Designing a minibinder against a DUF4351 domain

A helical protein surface that mixes oily and polar side chains poses a chemical problem: a binder gains by burying the oily ones, but pays for every polar group it cuts off from water without supplying a partner. The target here, a DUF4351 domain-containing protein from the Bacteroidota/Chlorobiota group, has such a surface. All the structures and outcomes below are computed by a structural model, so they are plausible predictions that no experiment has checked.

Target sequence: MGDNQFWITLQHFEEVQTMPYITSFERNAIQRGHTEGLQQGLQQGLQQGLRKSILTLLMFRFGVLTEAVTEKISAIHSAEQLEQVMALALKSESLEAFVSQLPNT

Starting 93-residue binder: SEEEKKIKELKKEVERKGEKLLARVRRQRRLRRQAEAAPPPPASREPLEAEVEDAMKEIYRALRRFNHGLDKLGEAVKEAKKKKKKKKKKKKQ

Modelled complex:
């Protein structure tokens, strides 16, 4: 790993740390869990948590994402698709490889 | 360097926690499908629904561990940047 790539990765990681969505996801799940229907609140929280985790992981591994990639992931509402996309984000060798394998919806 | 080694290890830990998160999501989906597919007598449905709820709690635990790993990695990155700035300052003086 070259020194330049190391420091570029560190800069992008700091940008990722300013994204508060995972904390918001946990707060939302707690607020809903005891009074409404724990399963429904936790299911919605899972979908949002997976979207945030995917975005954070991609930024961590590959750096700054385009708006197009961010919007595509934010539009996925199926937990099954989010799981598949998370698995892809963990194993892809580059952002280009990841994007080429995203579903077309 | 010690910072680079720590960051490398934390990256591997984040990846492992991400894989554990996916395993829990897949297990919960399997259990939910089992609960939906069986025509239940009332007694047998209650234990399976409890398993589905427990599996969702395990997803949240794994997600929390994944996020904690990211926090630890972020702290290591900040420390590496501070040491780089101090080394630059020393060399100029």
């Amino acid at each position: 790993m070259g020194d330049n790539q190391f420091w570029i990765t560190l800069q992008h990681f700091e940008e990722v740390q300013t994204m508060p969505y995972i904390t918001s996801f946990e707060r939302n799940a707690i607020q809903r869990g005891h009074t409404e229907g724990l399963q429904q609140g936790l299911q919605q929280g899972l979908q949002q948590g997976l979207r945030k985790s995917i975005l954070t992981l991609l930024m961590f591994r590959f750096g700054v994402l385009t708006e197009a990639v961010t919007e595509k992931i934010s539009a996925i509402h199926s937990a099954e698709q989010l799981e598949q996309v998370m698995a892809l984000a963990l194993k892809s060798e580059s952002l280009e490889a990841f994007v080429s394998q995203l579903p077309n919806t | 360097s010690e910072e680079e080694k720590k960051i490398k290890e934390l990256k591997k830990e984040v990846e492992r926690k991400g894989e554990k998160l996916l395993a829990r999501v897949r297990r919960q989906r399997r259990l939910r499908r089992q609960a939906e597919a069986a025509p239940p007598p009332p007694a047998s449905r209650e234990p399976l629904e409890a398993e589905v709820e427990d599996a969702m709690k395990e997803i949240y635990r794994a997600l929390r561990r994944f996020n904690h790993g990211l926090d630890k990695l972020g702290e290591a990155v900040k420390e590496a940047k501070k040491k780089k700035k101090k080394k630059k300052k020393k060399k100029k003086q």

The binder meets the target with two helices. Substitutions always refer to the binder, and target residues are marked as such. Each design is made from, and compared with, the best one so far, called the parent sequence.

The first design combines R33K and Y60V. R33 forms a salt bridge with target E80, while Y60 lies against target F25 and L42 and hydrogen-bonds to the backbone of target L42 and L46. The pair is predicted to weaken binding and is dropped. The model cannot place this binder reliably. Valine lacks tyrosine's reach and hydroxyl, which may matter, though the lysine could also contribute.

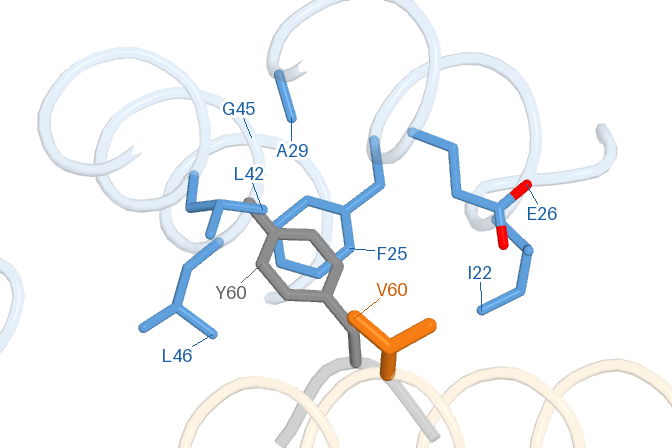
Y60V near target F25, L42 and L46, with the old side chain gray, the new one orange and target residues blue. Here and below, any dashes link polar atoms that lie close in one sampled model; a bond that most other predictions lack is treated as absent in the text.

Next come E4M and N67Y. E4 touches target F6 and sits near the like charge of target D3, and N67 rests on target I22. This design scores above the parent sequence and replaces it. M4 finds no lasting partner, but Y67 contacts target I22, K52 and S53, hydrogen-bonding to the serine's side chain and backbone. Either those bonds or relief of charge repulsion could explain the gain.

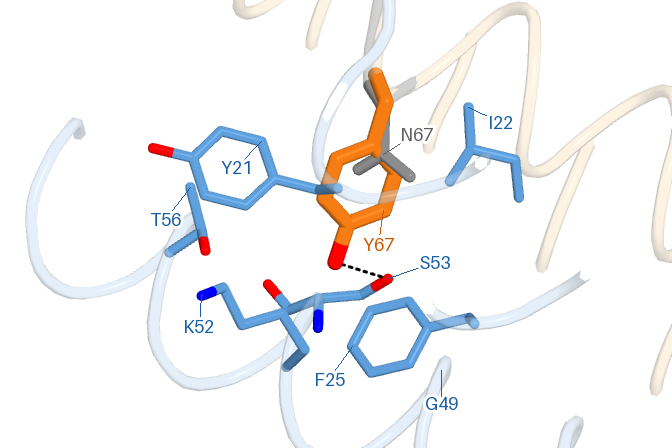
N67Y with target I22, K52 and S53.

E15M replaces a glutamate that forms a salt bridge with target R61. The substitution is predicted to strengthen binding and is kept. Methionine lies against target R61 and reaches target L90. Arginine has a hydrocarbon stem beneath its charged tip, and covering nonpolar surface here is apparently worth more than the ion pair.

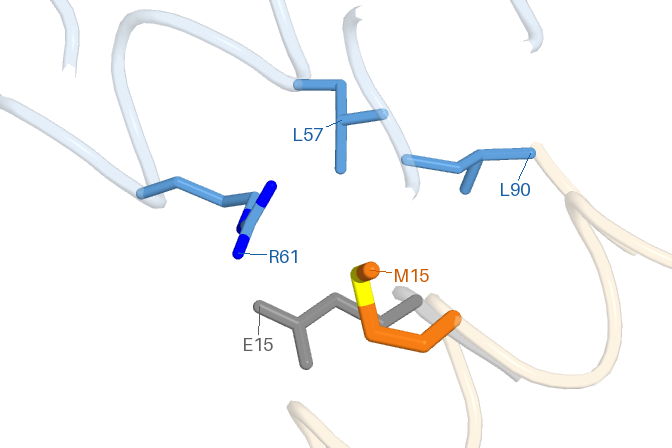
E15M with target L57, R61 and L90.

R32Q changes an arginine that only grazes target Q39. The score is essentially unchanged, so the parent sequence stays. Glutamine grazes the same residue, while the binder shifts and R29 loses its salt bridge to target E83. The charge at position 32 seems to matter little.

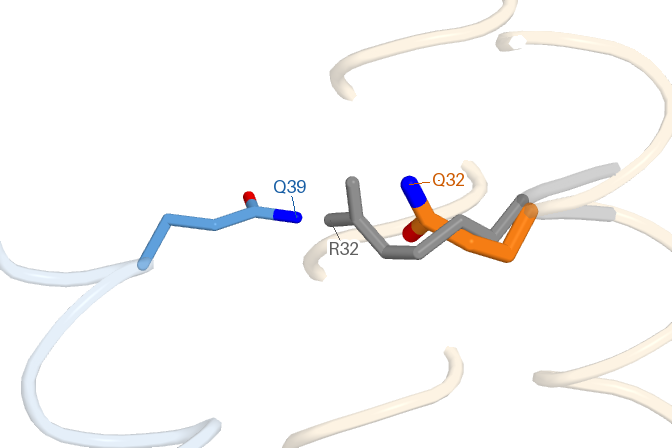
R32Q beside target Q39.

L22I, L63H and L70D alter three leucines. L22 contacts target E83, A87 and L90, L63 covers target G49, and L70 lies on target T56 and F60. Together they score far below the parent sequence and are discarded. No dependable complex emerges. Aspartate at 70 is a reasonable suspect, since burying a charge against an aromatic ring is costly, but it is not tested alone.

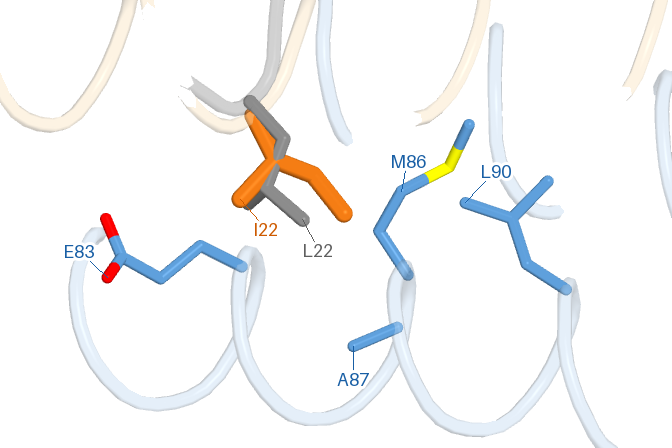
L22I among target E83, M86, A87 and L90.

Another design carries M15K, Y60I and G74D. M15 touches target R61 and L90, Y60 contacts target I22 and L42 with a hydrogen bond to the latter's backbone, and G74 has no regular partner. Binding is predicted to weaken greatly, and the design is set aside. Its placement is uncertain, but lysine would bring a positive charge toward target R61, and the tyrosine ring is again missing.

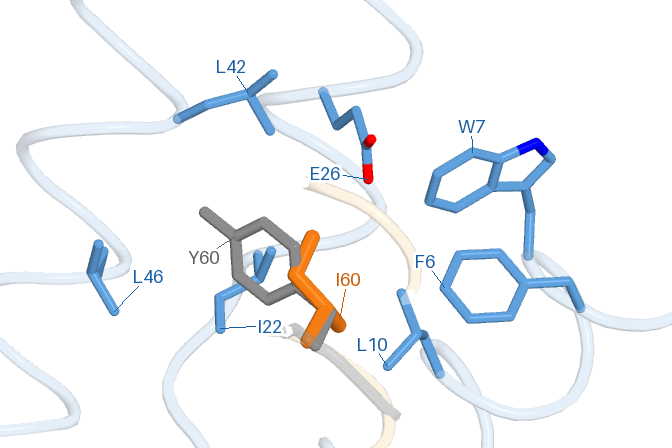
Y60I, overlaid on the parent complex, near target I22, L42 and L46.

E19Q and D71L remove two negative charges. E19 rests on target L90, and D71 makes no consistent contact. The result scores about level with the parent sequence, which is retained. The binder sits differently, with Q19 still on target L90 and L71 meeting target L10. An added hydrophobic contact evidently does not guarantee a gain.

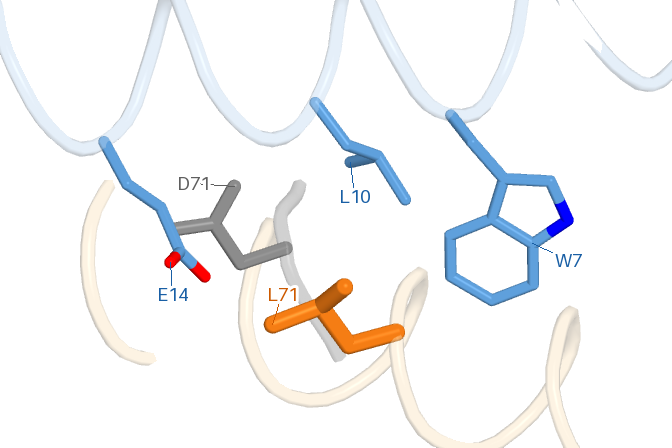
D71L with target W7, L10 and E14.

In the design with G18V and R26N, the glycine being replaced just brushes target M86 and L90, and the arginine forms a salt bridge with target E83. A large weakening of binding is predicted, so neither is kept. The model settles on no trustworthy arrangement. Valine may crowd a close approach between helices, and asparagine cannot supply the charge that paired with the glutamate.

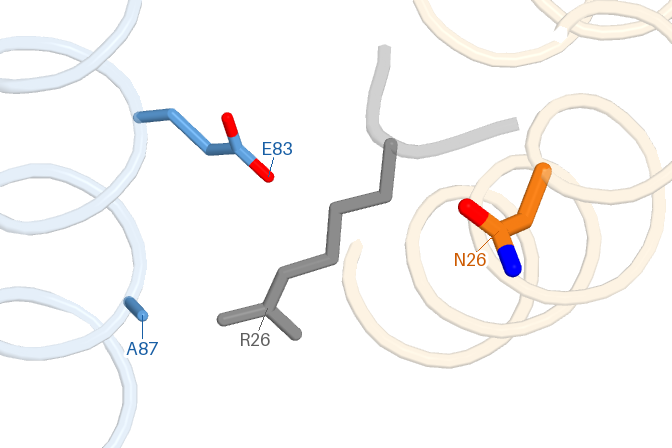
R26N, overlaid on the parent complex, beside target E83 and A87.

V25L, L63H, V77L and K78E arrive together. V25 touches target E83 and L63 covers target G49, while V77 and K78 lack stable contacts. This design scores far above the parent sequence and takes its place. In a shifted complex, L25 reaches target L50, L77 reaches target L10 and F60, and E78 remains unengaged. H63 nestles against target L46, G49 and L50, hydrogen-bonding to the glycine's backbone and to target S53. Longer leucines probably fill gaps, and the histidine ring can both cover a surface and satisfy its polar groups. The credit cannot be divided, but L63H also appeared in a design that scored poorly, so its companions matter.

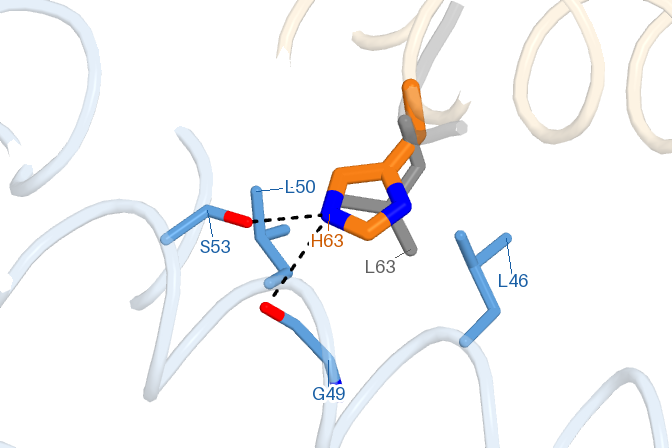
L63H with target L46, G49, L50 and S53.

A43P and K81L affect an alanine with no persistent target contact and a lysine that skims target L10. They are predicted to weaken binding sharply and are dropped. No reliable complex is available to explain why. Proline lacks the backbone NH that a helix uses, so it may disturb the binder's second helix.

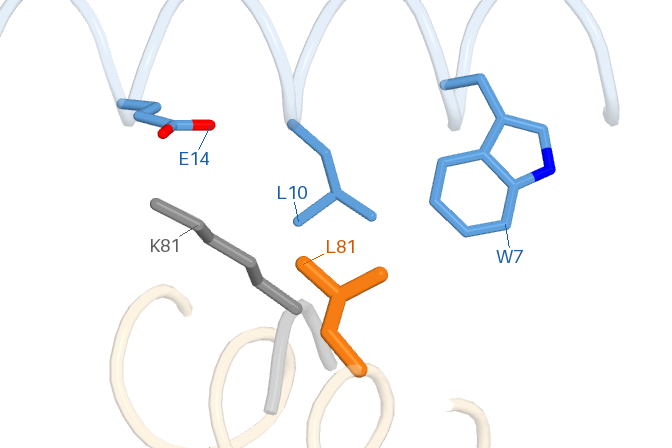
K81L, overlaid on the parent complex, near target W7, L10 and E14.

I59A shortens a side chain that rests on target L46. On its own, it scores far below the parent sequence, so isoleucine stays. Alanine loses the contact and the binder shifts, suggesting that isoleucine helps seat the helix in this particular sequence.

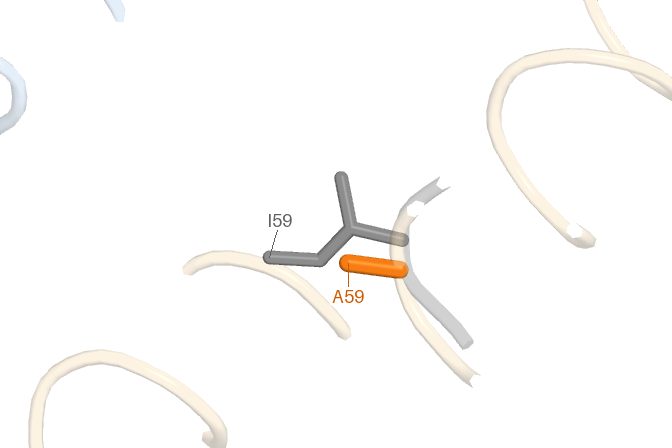
I59A, with no target residue near enough to be drawn.

I7E, D71N and E75N all change residues without sustained target contacts. The model predicts much weaker binding, and the parent sequence stands. The binder moves, N71 brushes target M19, and K57 meets target F6. These contacts do not account for the loss.

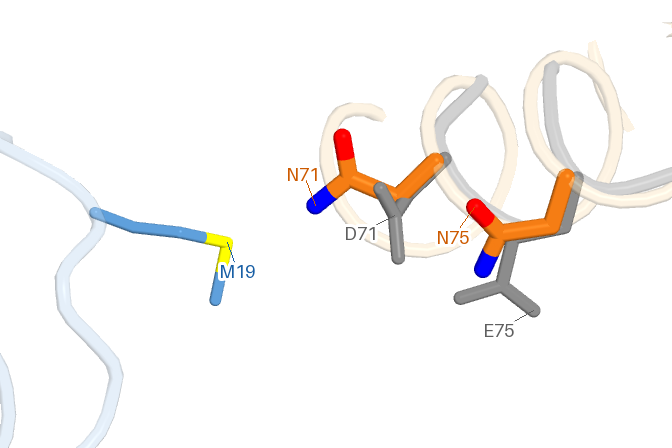
D71N and E75N, shown with target M19.

The next substitutions are L25A, E53D, L70Q and K81N. L25 contacts target L50 and E83, and L70 lies among target S53, T56, L57 and F60. E53 and K81 lightly touch target Q39 and L10, respectively. The combination scores far below the parent sequence and is discarded. As the binder shifts, A25 keeps only target E83, D53 meets target I30, Q70 moves to target F13, and N81 loses contact. The salt bridge from R26 to target E83 also disappears. Losing the two leucines probably undermines the hydrophobic fit.

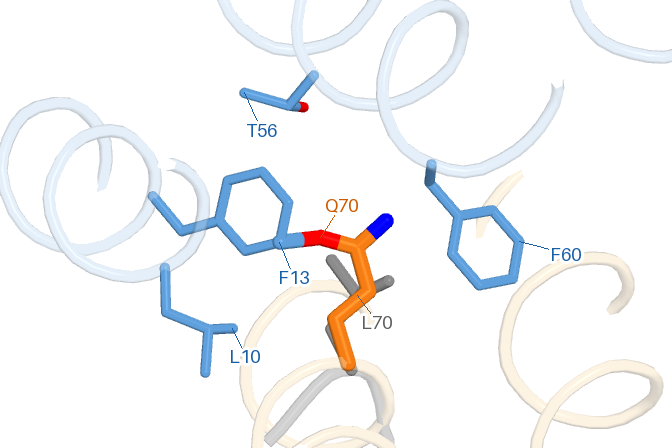
L70Q with target L10, F13, T56 and F60.

E19R reverses a charge at the edge of target L90, and the accompanying F66Y adds a hydroxyl to a ring that contacts target S53, L57 and M86. Predicted binding weakens greatly, and neither is carried forward. R19 still only skims the leucine. Y66 hydrogen-bonds to the backbone of target S53 but leaves target L57, and H63 loses its bond to the serine. The hydroxyl may disrupt a snug fit, although the charge reversal could share the blame.

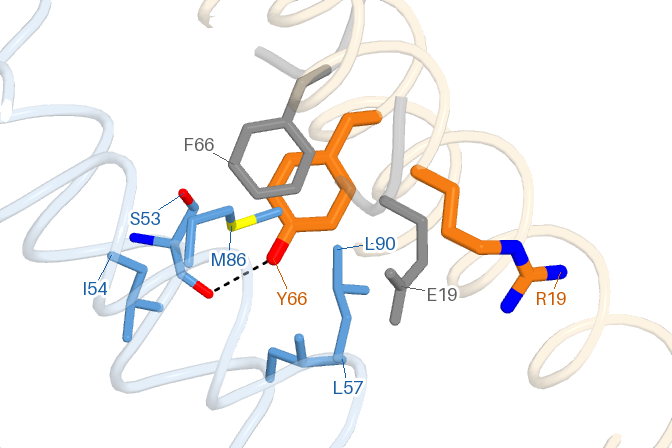
F66Y and E19R with target S53, L57, M86 and L90.

Q28H, I59A and Y67D are then combined. Q28 has no regular partner, I59 rests on target L46, and Y67 by now only brushes target S53. The design is predicted to strengthen binding and becomes the parent sequence. The binder shifts, D67 hydrogen-bonds to target S53, and Y60 settles on target L42. H28 remains unengaged and A59 just grazes target L46. Because I59A alone was strongly unfavorable, its companions appear to compensate, most plausibly through the aspartate's hydrogen bond.

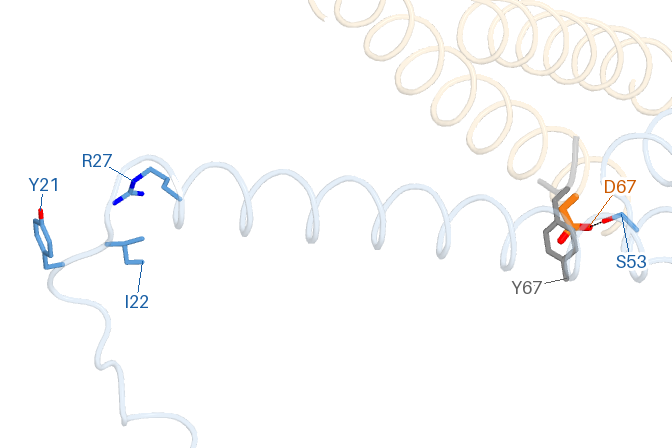
Y67D with target Y21, I22, R27 and S53.

L21D, Y60H, F66A and L73M change a series of nonpolar contacts: L21 with target M86, Y60 with target L42, F66 with target S53, L57 and M86, and L73 with target F60. The score falls far below that of the parent sequence, which is kept. The model finds no convincing placement. Putting a charge beside target M86 while removing the phenyl ring that also covers it is a likely cause.

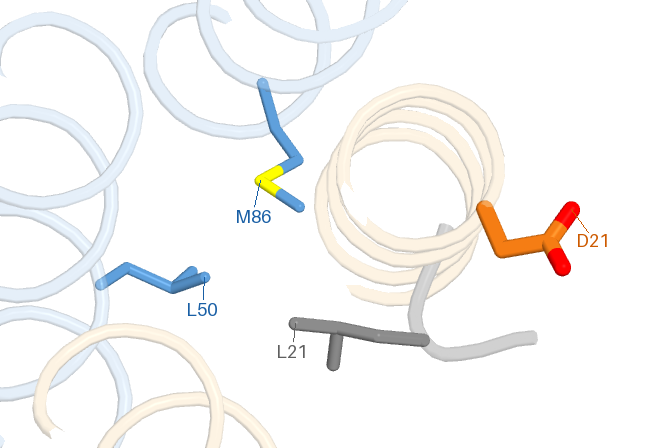
L21D, overlaid on the parent complex, near target L50 and M86.

E49H, A59K, D67R and L70D follow. E49 has no lasting contact, A59 grazes target L46, D67 bonds to target S53, and L70 contacts target S53, T56, L57 and F60. These substitutions are predicted to weaken binding severely and are dropped. The binder adopts another arrangement, with H49 on target H34, K59 forming a salt bridge with target E26, R67 bonded to target Q44, and D70 against target K52. The new polar contacts apparently cannot replace the original fit. Every design that makes position 70 polar scores far lower, though always alongside other substitutions.

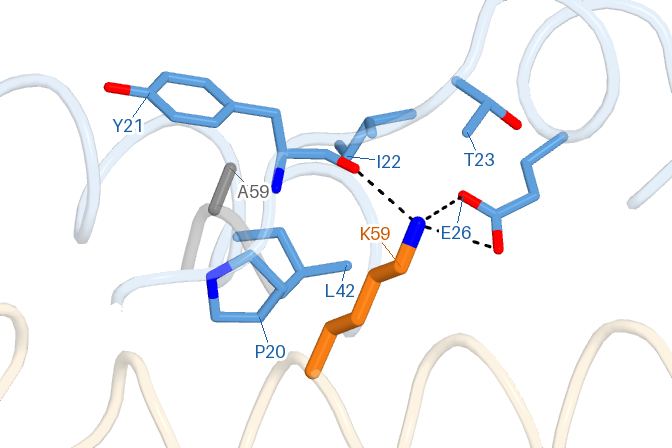
A59K with target P20, Y21, E26 and L42.

The best design overall is the one that introduced Q28H, I59A and Y67D, and it also inherits E4M, E15M, V25L, L63H, V77L and K78E. It scores far above the starting binder, and the model is confident in its interface.

Best binder sequence: SEEMKKIKELKKEVMRKGEKLLARLRRHRRLRRQAEAAPPPPASREPLEAEVEDAMKEAYRAHRRFDHGLDKLGEALEEAKKKKKKKKKKKKQ

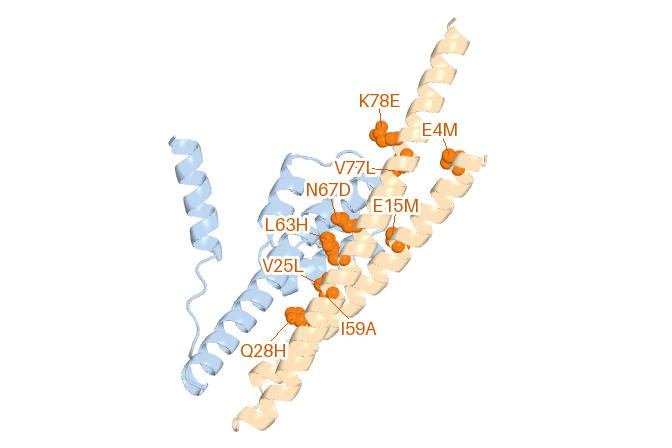
The whole complex, with the target pale blue, the binder pale orange and side chains that differ from the start as orange spheres.

The predictions favor a broad nonpolar face with a few well-placed polar partners. On the binder's first helix, M15, L21, L22 and L25 cover target L46, L50, M86, A87 and L90, while R26, R29 and R33 pair with target E80 and E83. On the second, M56 and Y60 cover target L42, F66 and L70 meet target L57, and L70, L73 and L77 surround target F60. Target S53 is best served by hydrogen-bonding side chains, here H63 and D67.

The predictions argue against polar residues at binder positions 21 and 70, shrinking 25 or 60, replacing F66, removing the charge at 26, and placing proline in a helix, although all of these lessons come from combined substitutions. The single substitutions favor methionine over glutamate at 15, and a bulky nonpolar residue at 59 unless other changes compensate for its loss.